User: The target is DNA topoisomerase IV from Flavobacteriaceae, possibly a single domain of it.

Target sequence: MRKLSVIIVVICLSCYTPKRDCQDFKLGKFKYEALVDGELEQTLFIRNDSLQIEVYKNQTDTSEIRWINDCEFILTPLHPESILDQYQMHMKIISTTKNSYTFQYNVVGETQKETGRATKVEP

Starting antibody Fv, numbered sequentially along each chain: VH: QVQLVQSGAEVKKPGSSVKVSCKASGGSVDDYYASWVRQAPGQGLEWMGRISFSSGVTNYAQKFQGRVTITADKSTSTAYMELSSLRSEDTAVYYCARAIRKSWPLYYILDYWGQGTLVTVSS VL: DIQMTQSPSSVSASVGDRVTITCRASQGIVLSLAWYQQTPGKAPKLLIYAARGLQSGVPSRFSGSGSGTDFTLTISSLQPEDFATYYCQQSRSRPWTFGPGTKVDIK

Predicted complex (target, then binder):
């Protein structure tokens, strides 16, 4: 009588995951920083439950937000310059601190991803 | 509508300098770069450099580093490009163009162009 | 520097033809590509921004595609005013560089 004792080791691959408190970043005002052509550029994000307003110098863009889960959302620009060039952006918060988050973003349908950092702006 | 009007054609001797002006009208200059692009007879387009009207920061293509100086006067909405130590191969049409950065995704475009300024370098 | 190449260097075509122009970057530029049209004696005109975005006032017969290193400009039905030279341009990294141009001539 042969009994195969299969020891199923349940490996908890995420038993200890670094804290990611995306809820703290769903609403508010954030300073986005990116390197553009070797220069540090700053953009202000103003986010509520349904909209994100982006302010860069004298340029203001407004997008609708659709949250996929606590840490990922889709931006759809509200006032496109052309109906044929409207891009949706996929945004994913990949890490958080108390006052900042890092995020990954891409144009929906594209595989190329970029990384950015945003920091809370106090009222 | 933004319009860019450049100074008139010039004939120069080798070794001299030329300064081309580019006056913007129909909008604020605070939110863009003035970019300079040249085109030798029968040739393609060659980016020379740019200046931010708001910060005064310049960037030059390495090929022109040391010979090109780009300046801007925000009070008159005018950008200038000066090219020194002229050679016969500097004979070209010199264009100014508005370079604007889109906040999202991060990219630049040259959306308005001046009429061009022919600079002829001959002995 | 990021080198831009274009193919073909020229094309002969008739009104109503579909014309396809390709542009290749020597390294990845994501979507930081623009297309310009230049008719003889005139300044370049922006057609396509961010690889695929149609500039305001540009006819819908123009379209752009691609990302990364390989890009295409398509004119779906060539019109008489489309006989010109077309340039791609990257803005990912300084110096901003143009392709050598593609001349579209009447057949």

Model: All structures here are computed, and the binding outcomes come from assessing those modelled interfaces, not from measurement.

User: The first candidate has heavy K102Y and L106I with light R52I and S93K. Heavy K102 pairs with target E81 and heavy L106 touches target V36. Light R52 contacts target Y87 and E110, while light S93 grazes target D37. Is binding up, down or flat?

Model: Down, by prediction, and no reliable pose emerges. Tyrosine and isoleucine cannot replace the salt bridges of lysine and arginine, which may explain it. The starting design remains the parent sequence.

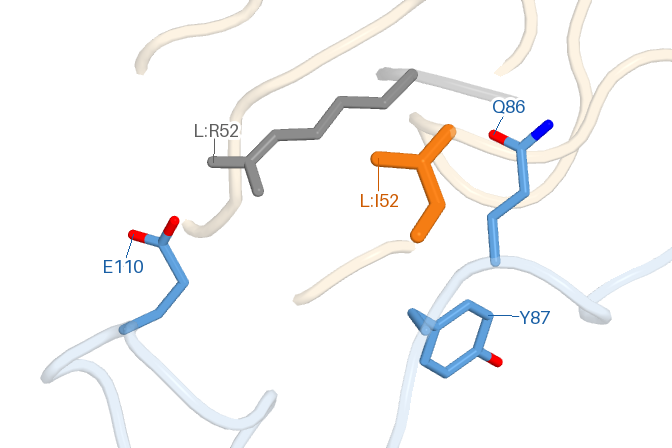
Light R52I near target Y87 and E110, with the old side chain gray, the new one orange and target residues blue. Dashes in these pictures mark polar contacts in a single prediction; the discussion ignores those that don't recur across predictions.

User: Do heavy Y32D and W104F with light V30I and R92Y strengthen binding? Heavy Y32 has no stable contact, while heavy W104 lies against target Y32, E54, M89, M91, F103 and Y105. Light V30 touches target Q112, and light R92 pairs with target E114.

Model: Yes, predicted binding strengthens, and this becomes the parent sequence. The pose shifts, and heavy F104 nestles among target Y32, F45, E54, M91 and Y105. Light I30 also reaches target E114, which light Y92 hydrogen-bonds. The smaller ring may suit this largely hydrophobic pocket, though no mutation is isolated.

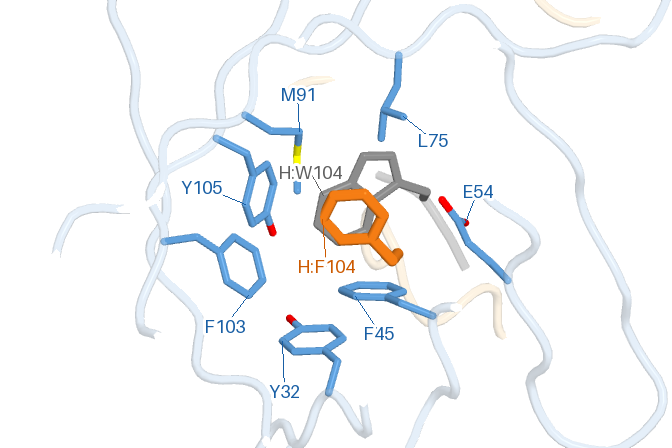
Heavy W104F among target Y32, F45, M91 and Y105.

User: Do heavy Y33R and P105L with light I30V and Y92R improve on the parent sequence? Heavy Y33 hydrogen-bonds target E41 and heavy P105 touches target M89. Light I30 and Y92 both contact target E114.

Model: No, modelled binding declines. Heavy R33 pairs with target E39 and E41, and light R92 with target E114. But the pose moves, breaking the salt bridges from heavy R101 to target E41 and heavy K102 to target D61. The new pairs may simply displace useful ones.

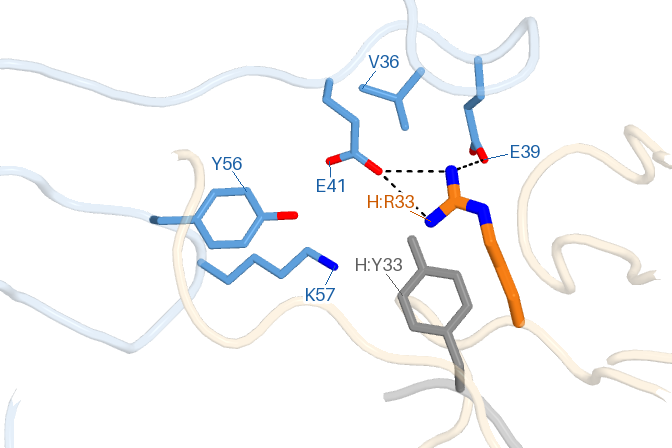
Heavy Y33R near target E39 and E41.

User: What would you anticipate from heavy R50S and Y108G with light Y92L? Heavy R50 pairs with target D37, heavy Y108 brushes target V36 and D37, and light Y92 hydrogen-bonds target E114.

Model: A large predicted decline, with no dependable pose. Serine lacks the charge and leucine the hydroxyl, so polar anchors on both chains probably disappear.

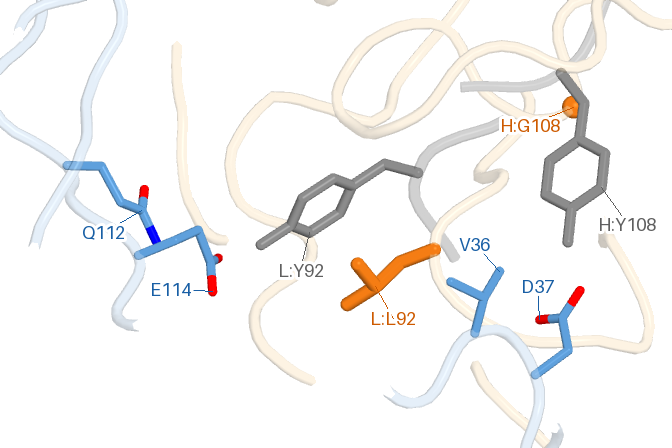
Light Y92L and heavy Y108G with target V36, D37 and E114.

User: Take heavy D31Y, R101F and K102G. D31 touches target K57, R101 pairs with target E41 and hydrogen-bonds target Y56 and Q59, and K102 pairs with target E54 and D61. Up, down or flat?

Model: Sharply down in the prediction, and the pose is uncertain. Stripping positive charge from the heavy CDR3 loop likely leaves those target acids without partners.

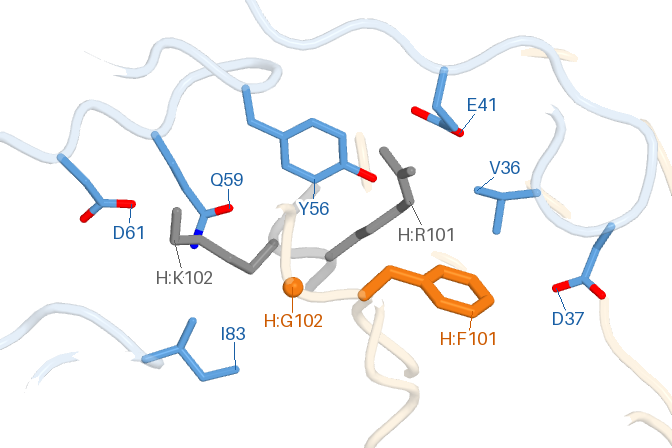
Heavy R101F and K102G with target E41, Y56 and D61.

User: Do heavy N59M and Y108S with light Y92D and R94Y strengthen binding? Both heavy residues skim target D37, light R94 pairs with it, and light Y92 hydrogen-bonds target E114.

Model: No, computed binding gets much weaker, without a settled pose. An aspartate at light 92 could repel target E114, though the other mutations may contribute.

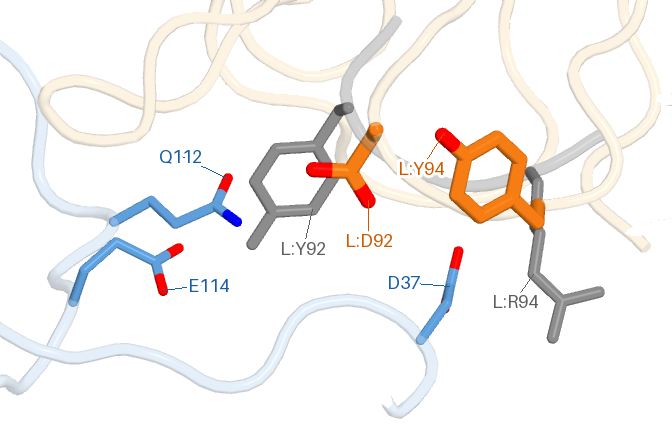
Light R94Y and Y92D with target D37 and E114.

User: Is binding improved by heavy V57I, F104A and Y108W with light G28A? Heavy F104 fills the pocket by target F45 and M91. The others only graze the target, the heavy pair near D37 and light G28 at Q112.

Model: No, predicted binding falls steeply, and no clear pose forms. Alanine would leave the pocket mostly empty, the likeliest cause.

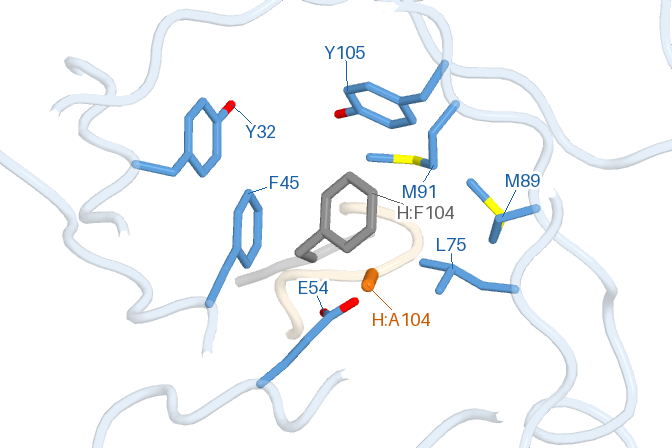
Heavy F104A among target Y32, F45, M91 and Y105.

User: What would you expect from light I29S, R94Y and W96F? I29 grazes target Q112, R94 forms a salt bridge with target D37, and W96 has no lasting contact.

Model: A predicted improvement, making this the parent sequence. Light Y94 rests on target D37 and hydrogen-bonds it through the backbone, while light S29 and F96 hardly touch the target. Heavy R101 now pairs with target D37, perhaps making the light arginine dispensable. R94Y also appeared in a losing candidate, so its company seems to matter.

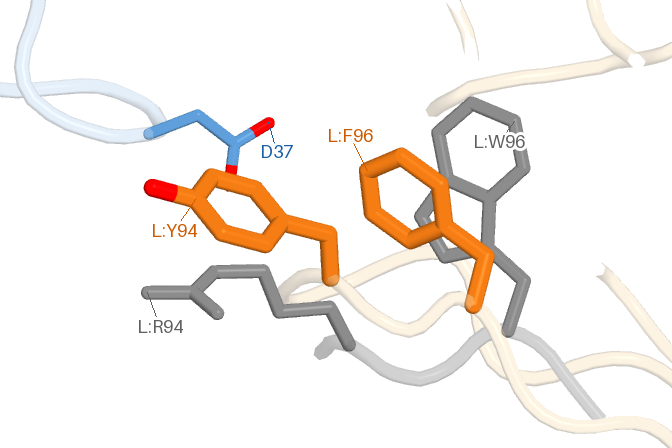
Light R94Y and W96F beside target D37.

User: Consider heavy D31T and P105Y with light I30N. Heavy D31 contacts target K57 and N58, and heavy P105 touches target M89. Light I30 lies across a patch including target M89, Y105 and Q112. Up, down or flat?

Model: Down, as modelled. In a shifted pose, heavy Y105 adds contact with target Y105, but light N30 keeps only target Q112 and heavy T31 loses target N58. Heavy K102 also releases target D61. Polar asparagine probably covers the patch less well than isoleucine.

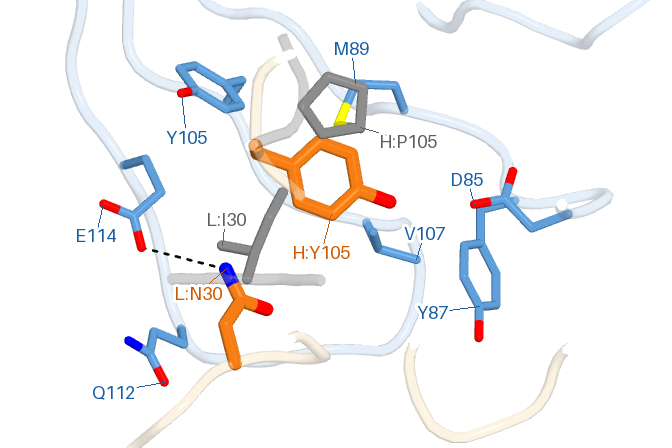
Light I30N and heavy P105Y with target M89, Y105 and Q112.

User: Do heavy F104W and P105S with light L31N strengthen binding? Heavy F104 occupies the pocket, heavy P105 meets target M89, and light L31 lies against target Y87 and V107.

Model: No, expected binding is far weaker, with no trustworthy pose. Tryptophan sat in this pocket at the start, so bulk alone is an incomplete explanation. Losing proline's rigidity and leucine's hydrophobic contact may matter too.

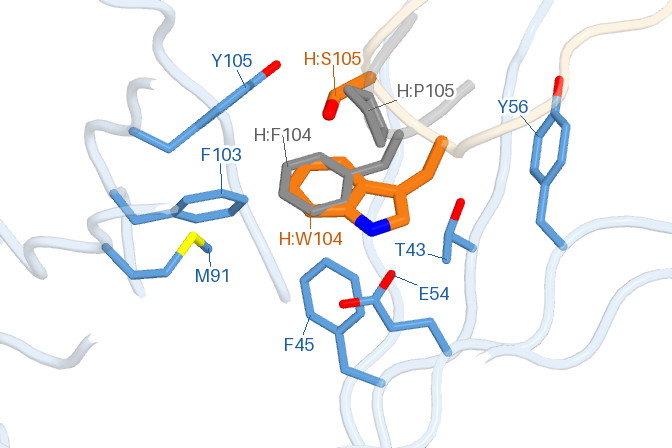
Heavy F104W and P105S with target F45, M91 and Y105.

User: Do heavy Y33S, V57T and Y108R improve on the parent sequence? Y33 and V57 sit at the fringe of target E39, and Y108 has no consistent contact.

Model: Yes, predicted binding improves, and all three carry forward. Heavy R108 pairs with target D37, heavy T57 rests on target E39, and heavy S33 stays clear. As the pose shifts, heavy S52 and S55 hydrogen-bond target E39 and heavy R101 pairs with it. Better matching of this acidic stretch plausibly explains the gain.

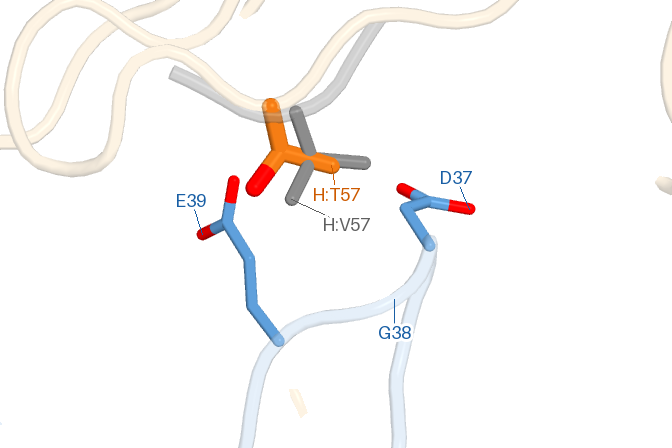
Heavy V57T near target D37, G38 and E39, with the old binder overlaid on the new pose.

User: What would you anticipate from heavy V29I, I100R and D111A? None of the old residues holds a steady contact with the target.

Model: A large computed decline. The new residues make no steady contact either, yet heavy R101 loses target D37 and E39, and heavy D31 loses target K57. These positions may support the loops from behind.

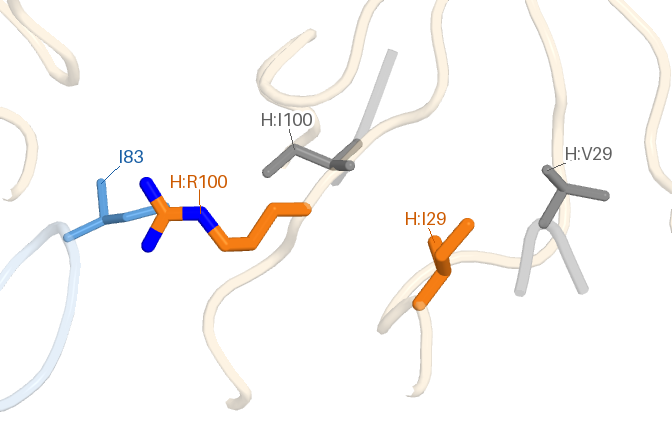
Heavy I100R and V29I with target I83.

User: Take heavy I100V, K102Y and R108G with light I30V. Heavy I100 is off the interface, heavy K102 and R108 pair with target D61 and D37 respectively, and light I30 touches target Y87, V107 and E110. Up, down or flat?

Model: Far down, by prediction, with the pose unresolved. Giving up those salt bridges is the probable cost, consistent with earlier replacements of heavy K102.

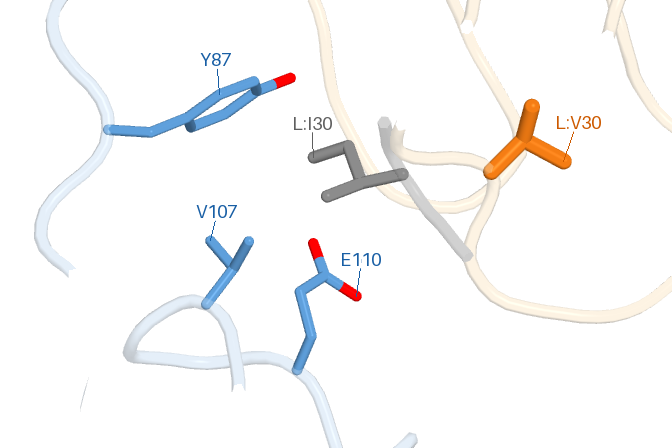
Light I30V near target Y87, V107 and E110.

User: Do heavy S54V, I100R and I109P strengthen binding? S54 brushes target E39, and neither isoleucine has a stable target contact.

Model: No, modelled binding weakens greatly, and no convincing pose appears. Direct contacts don't explain this, though arginine or proline could distort the heavy CDR3 loop.

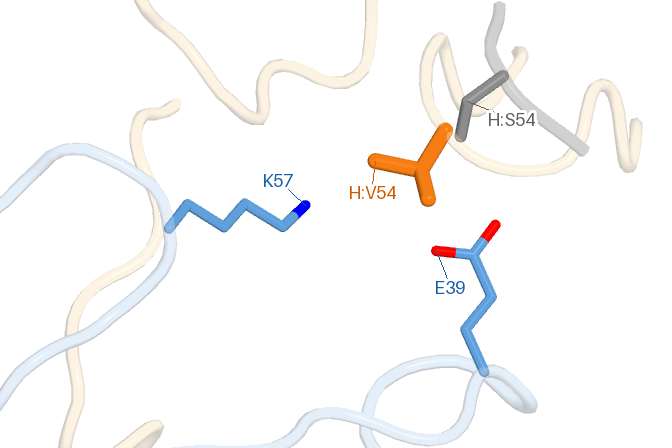
Heavy S54V near target E39 and K57.

User: Is binding improved by heavy R101Y and F104Y with light Y49F? Heavy R101 pairs with target D37, E39 and E41, heavy F104 sits in the pocket, and light Y49 touches target I83.

Model: No, predicted binding drops sharply. Heavy Y104 stays in the pocket, and light F49 adds target L84. Heavy Y101 hydrogen-bonds target E41 and K57, but a neutral ring probably cannot replace arginine among these acids.

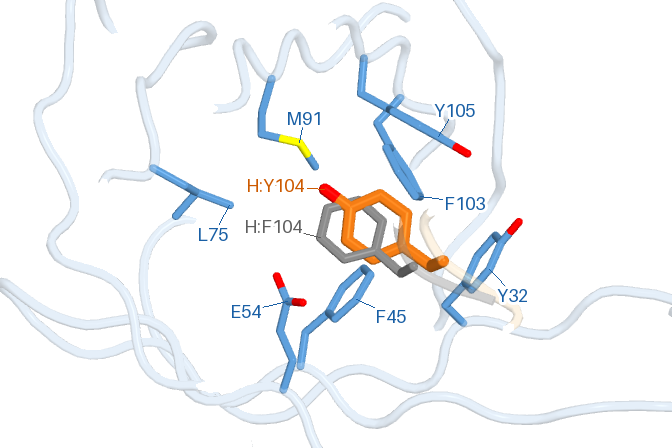
Heavy F104Y among target Y32, F45, M91 and F103.

User: What would you expect from heavy N59D and S103D with light L31E and Y94D? Heavy N59 grazes target D37, and light Y94 hydrogen-bonds it. Heavy S103 touches target E41 and hydrogen-bonds target T43, while light L31 meets target Y87 and V107.

Model: A steep predicted decline, without a credible pose. Every mutation adds negative charge, mostly beside target acids, so repulsion is likely.

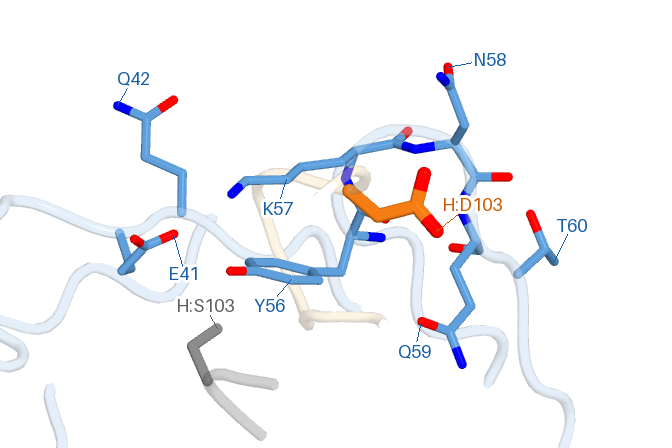
Heavy S103D near target E41 and Y56, with the variant overlaid on the earlier design's pose.

User: Consider heavy F104W and Y107F with light Y49T and Y92V. Heavy F104 fills the pocket and heavy Y107 touches target L84. Light Y49 meets target I83, and light Y92 hydrogen-bonds target Q112 and E114. Up, down or flat?

Model: Well down, as computed. Heavy W104 and F107 stay engaged, but light T49 only skims target L84 and light V92 loses contact. Light I30 also leaves target Y87 and V107. The smaller side chains likely loosen the light chain's hold.

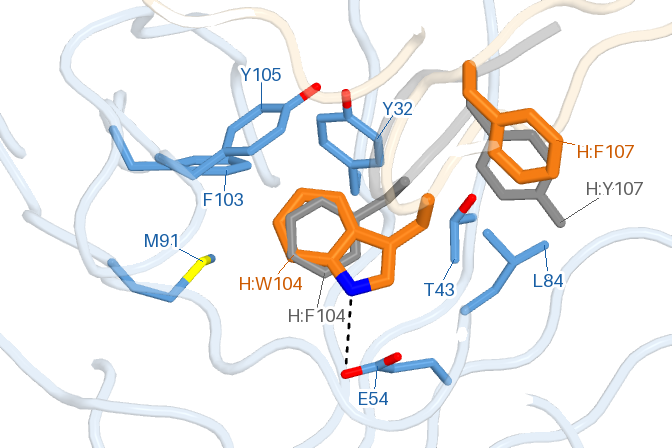
Heavy F104W and Y107F with target Y32, L84, M91 and Y105.

User: Which design is best overall, and what does this target want?

Model: The candidate that introduced heavy Y33S, V57T and Y108R is best, with a confidently modelled interface and far better predicted binding than the start. It also carries heavy Y32D and W104F, and light I29S, V30I, R92Y, R94Y and W96F.

Final sequence: VH: QVQLVQSGAEVKKPGSSVKVSCKASGGSVDDDSASWVRQAPGQGLEWMGRISFSSGTTNYAQKFQGRVTITADKSTSTAYMELSSLRSEDTAVYYCARAIRKSFPLYRILDYWGQGTLVTVSS VL: DIQMTQSPSSVSASVGDRVTITCRASQGSILSLAWYQQTPGKAPKLLIYAARGLQSGVPSRFSGSGSGTDFTLTISSLQPEDFATYYCQQSYSYPFTFGPGTKVDIK

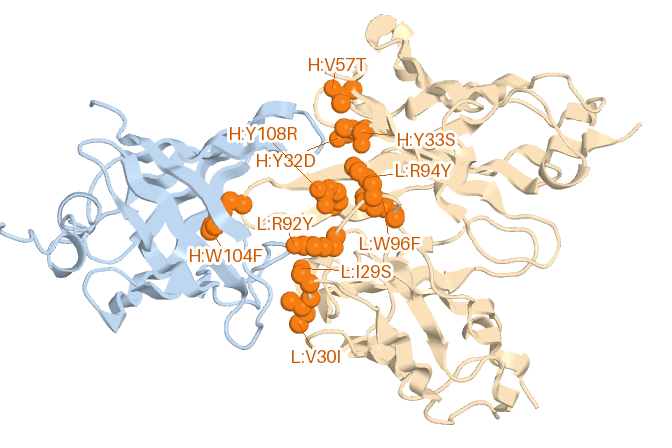
The final complex, with the target pale blue, the binder pale orange and side chains that differ from the start as orange spheres.

The predictions favor positive charge facing target D37, E39, E41 and D61, supplied by heavy R50, R101, K102 and R108, with small hydroxyl side chains at heavy 52, 55 and 57 around target E39. They favor phenylalanine at heavy 104 in the pocket by target Y32, F45, M91 and Y105, with proline next to it. On the light chain, they favor hydrophobic I30 and L31 against target Y87 and V107, and tyrosines at 92 and 94 for hydrogen bonds to target Q112, E114 and D37.

Mutations always came in groups, so individual credit is inferred. Still, the predictions argue against adding acids near target acids, removing the heavy CDR3 loop's positive charges, emptying the pocket, or disturbing apparent loop supports such as heavy I100.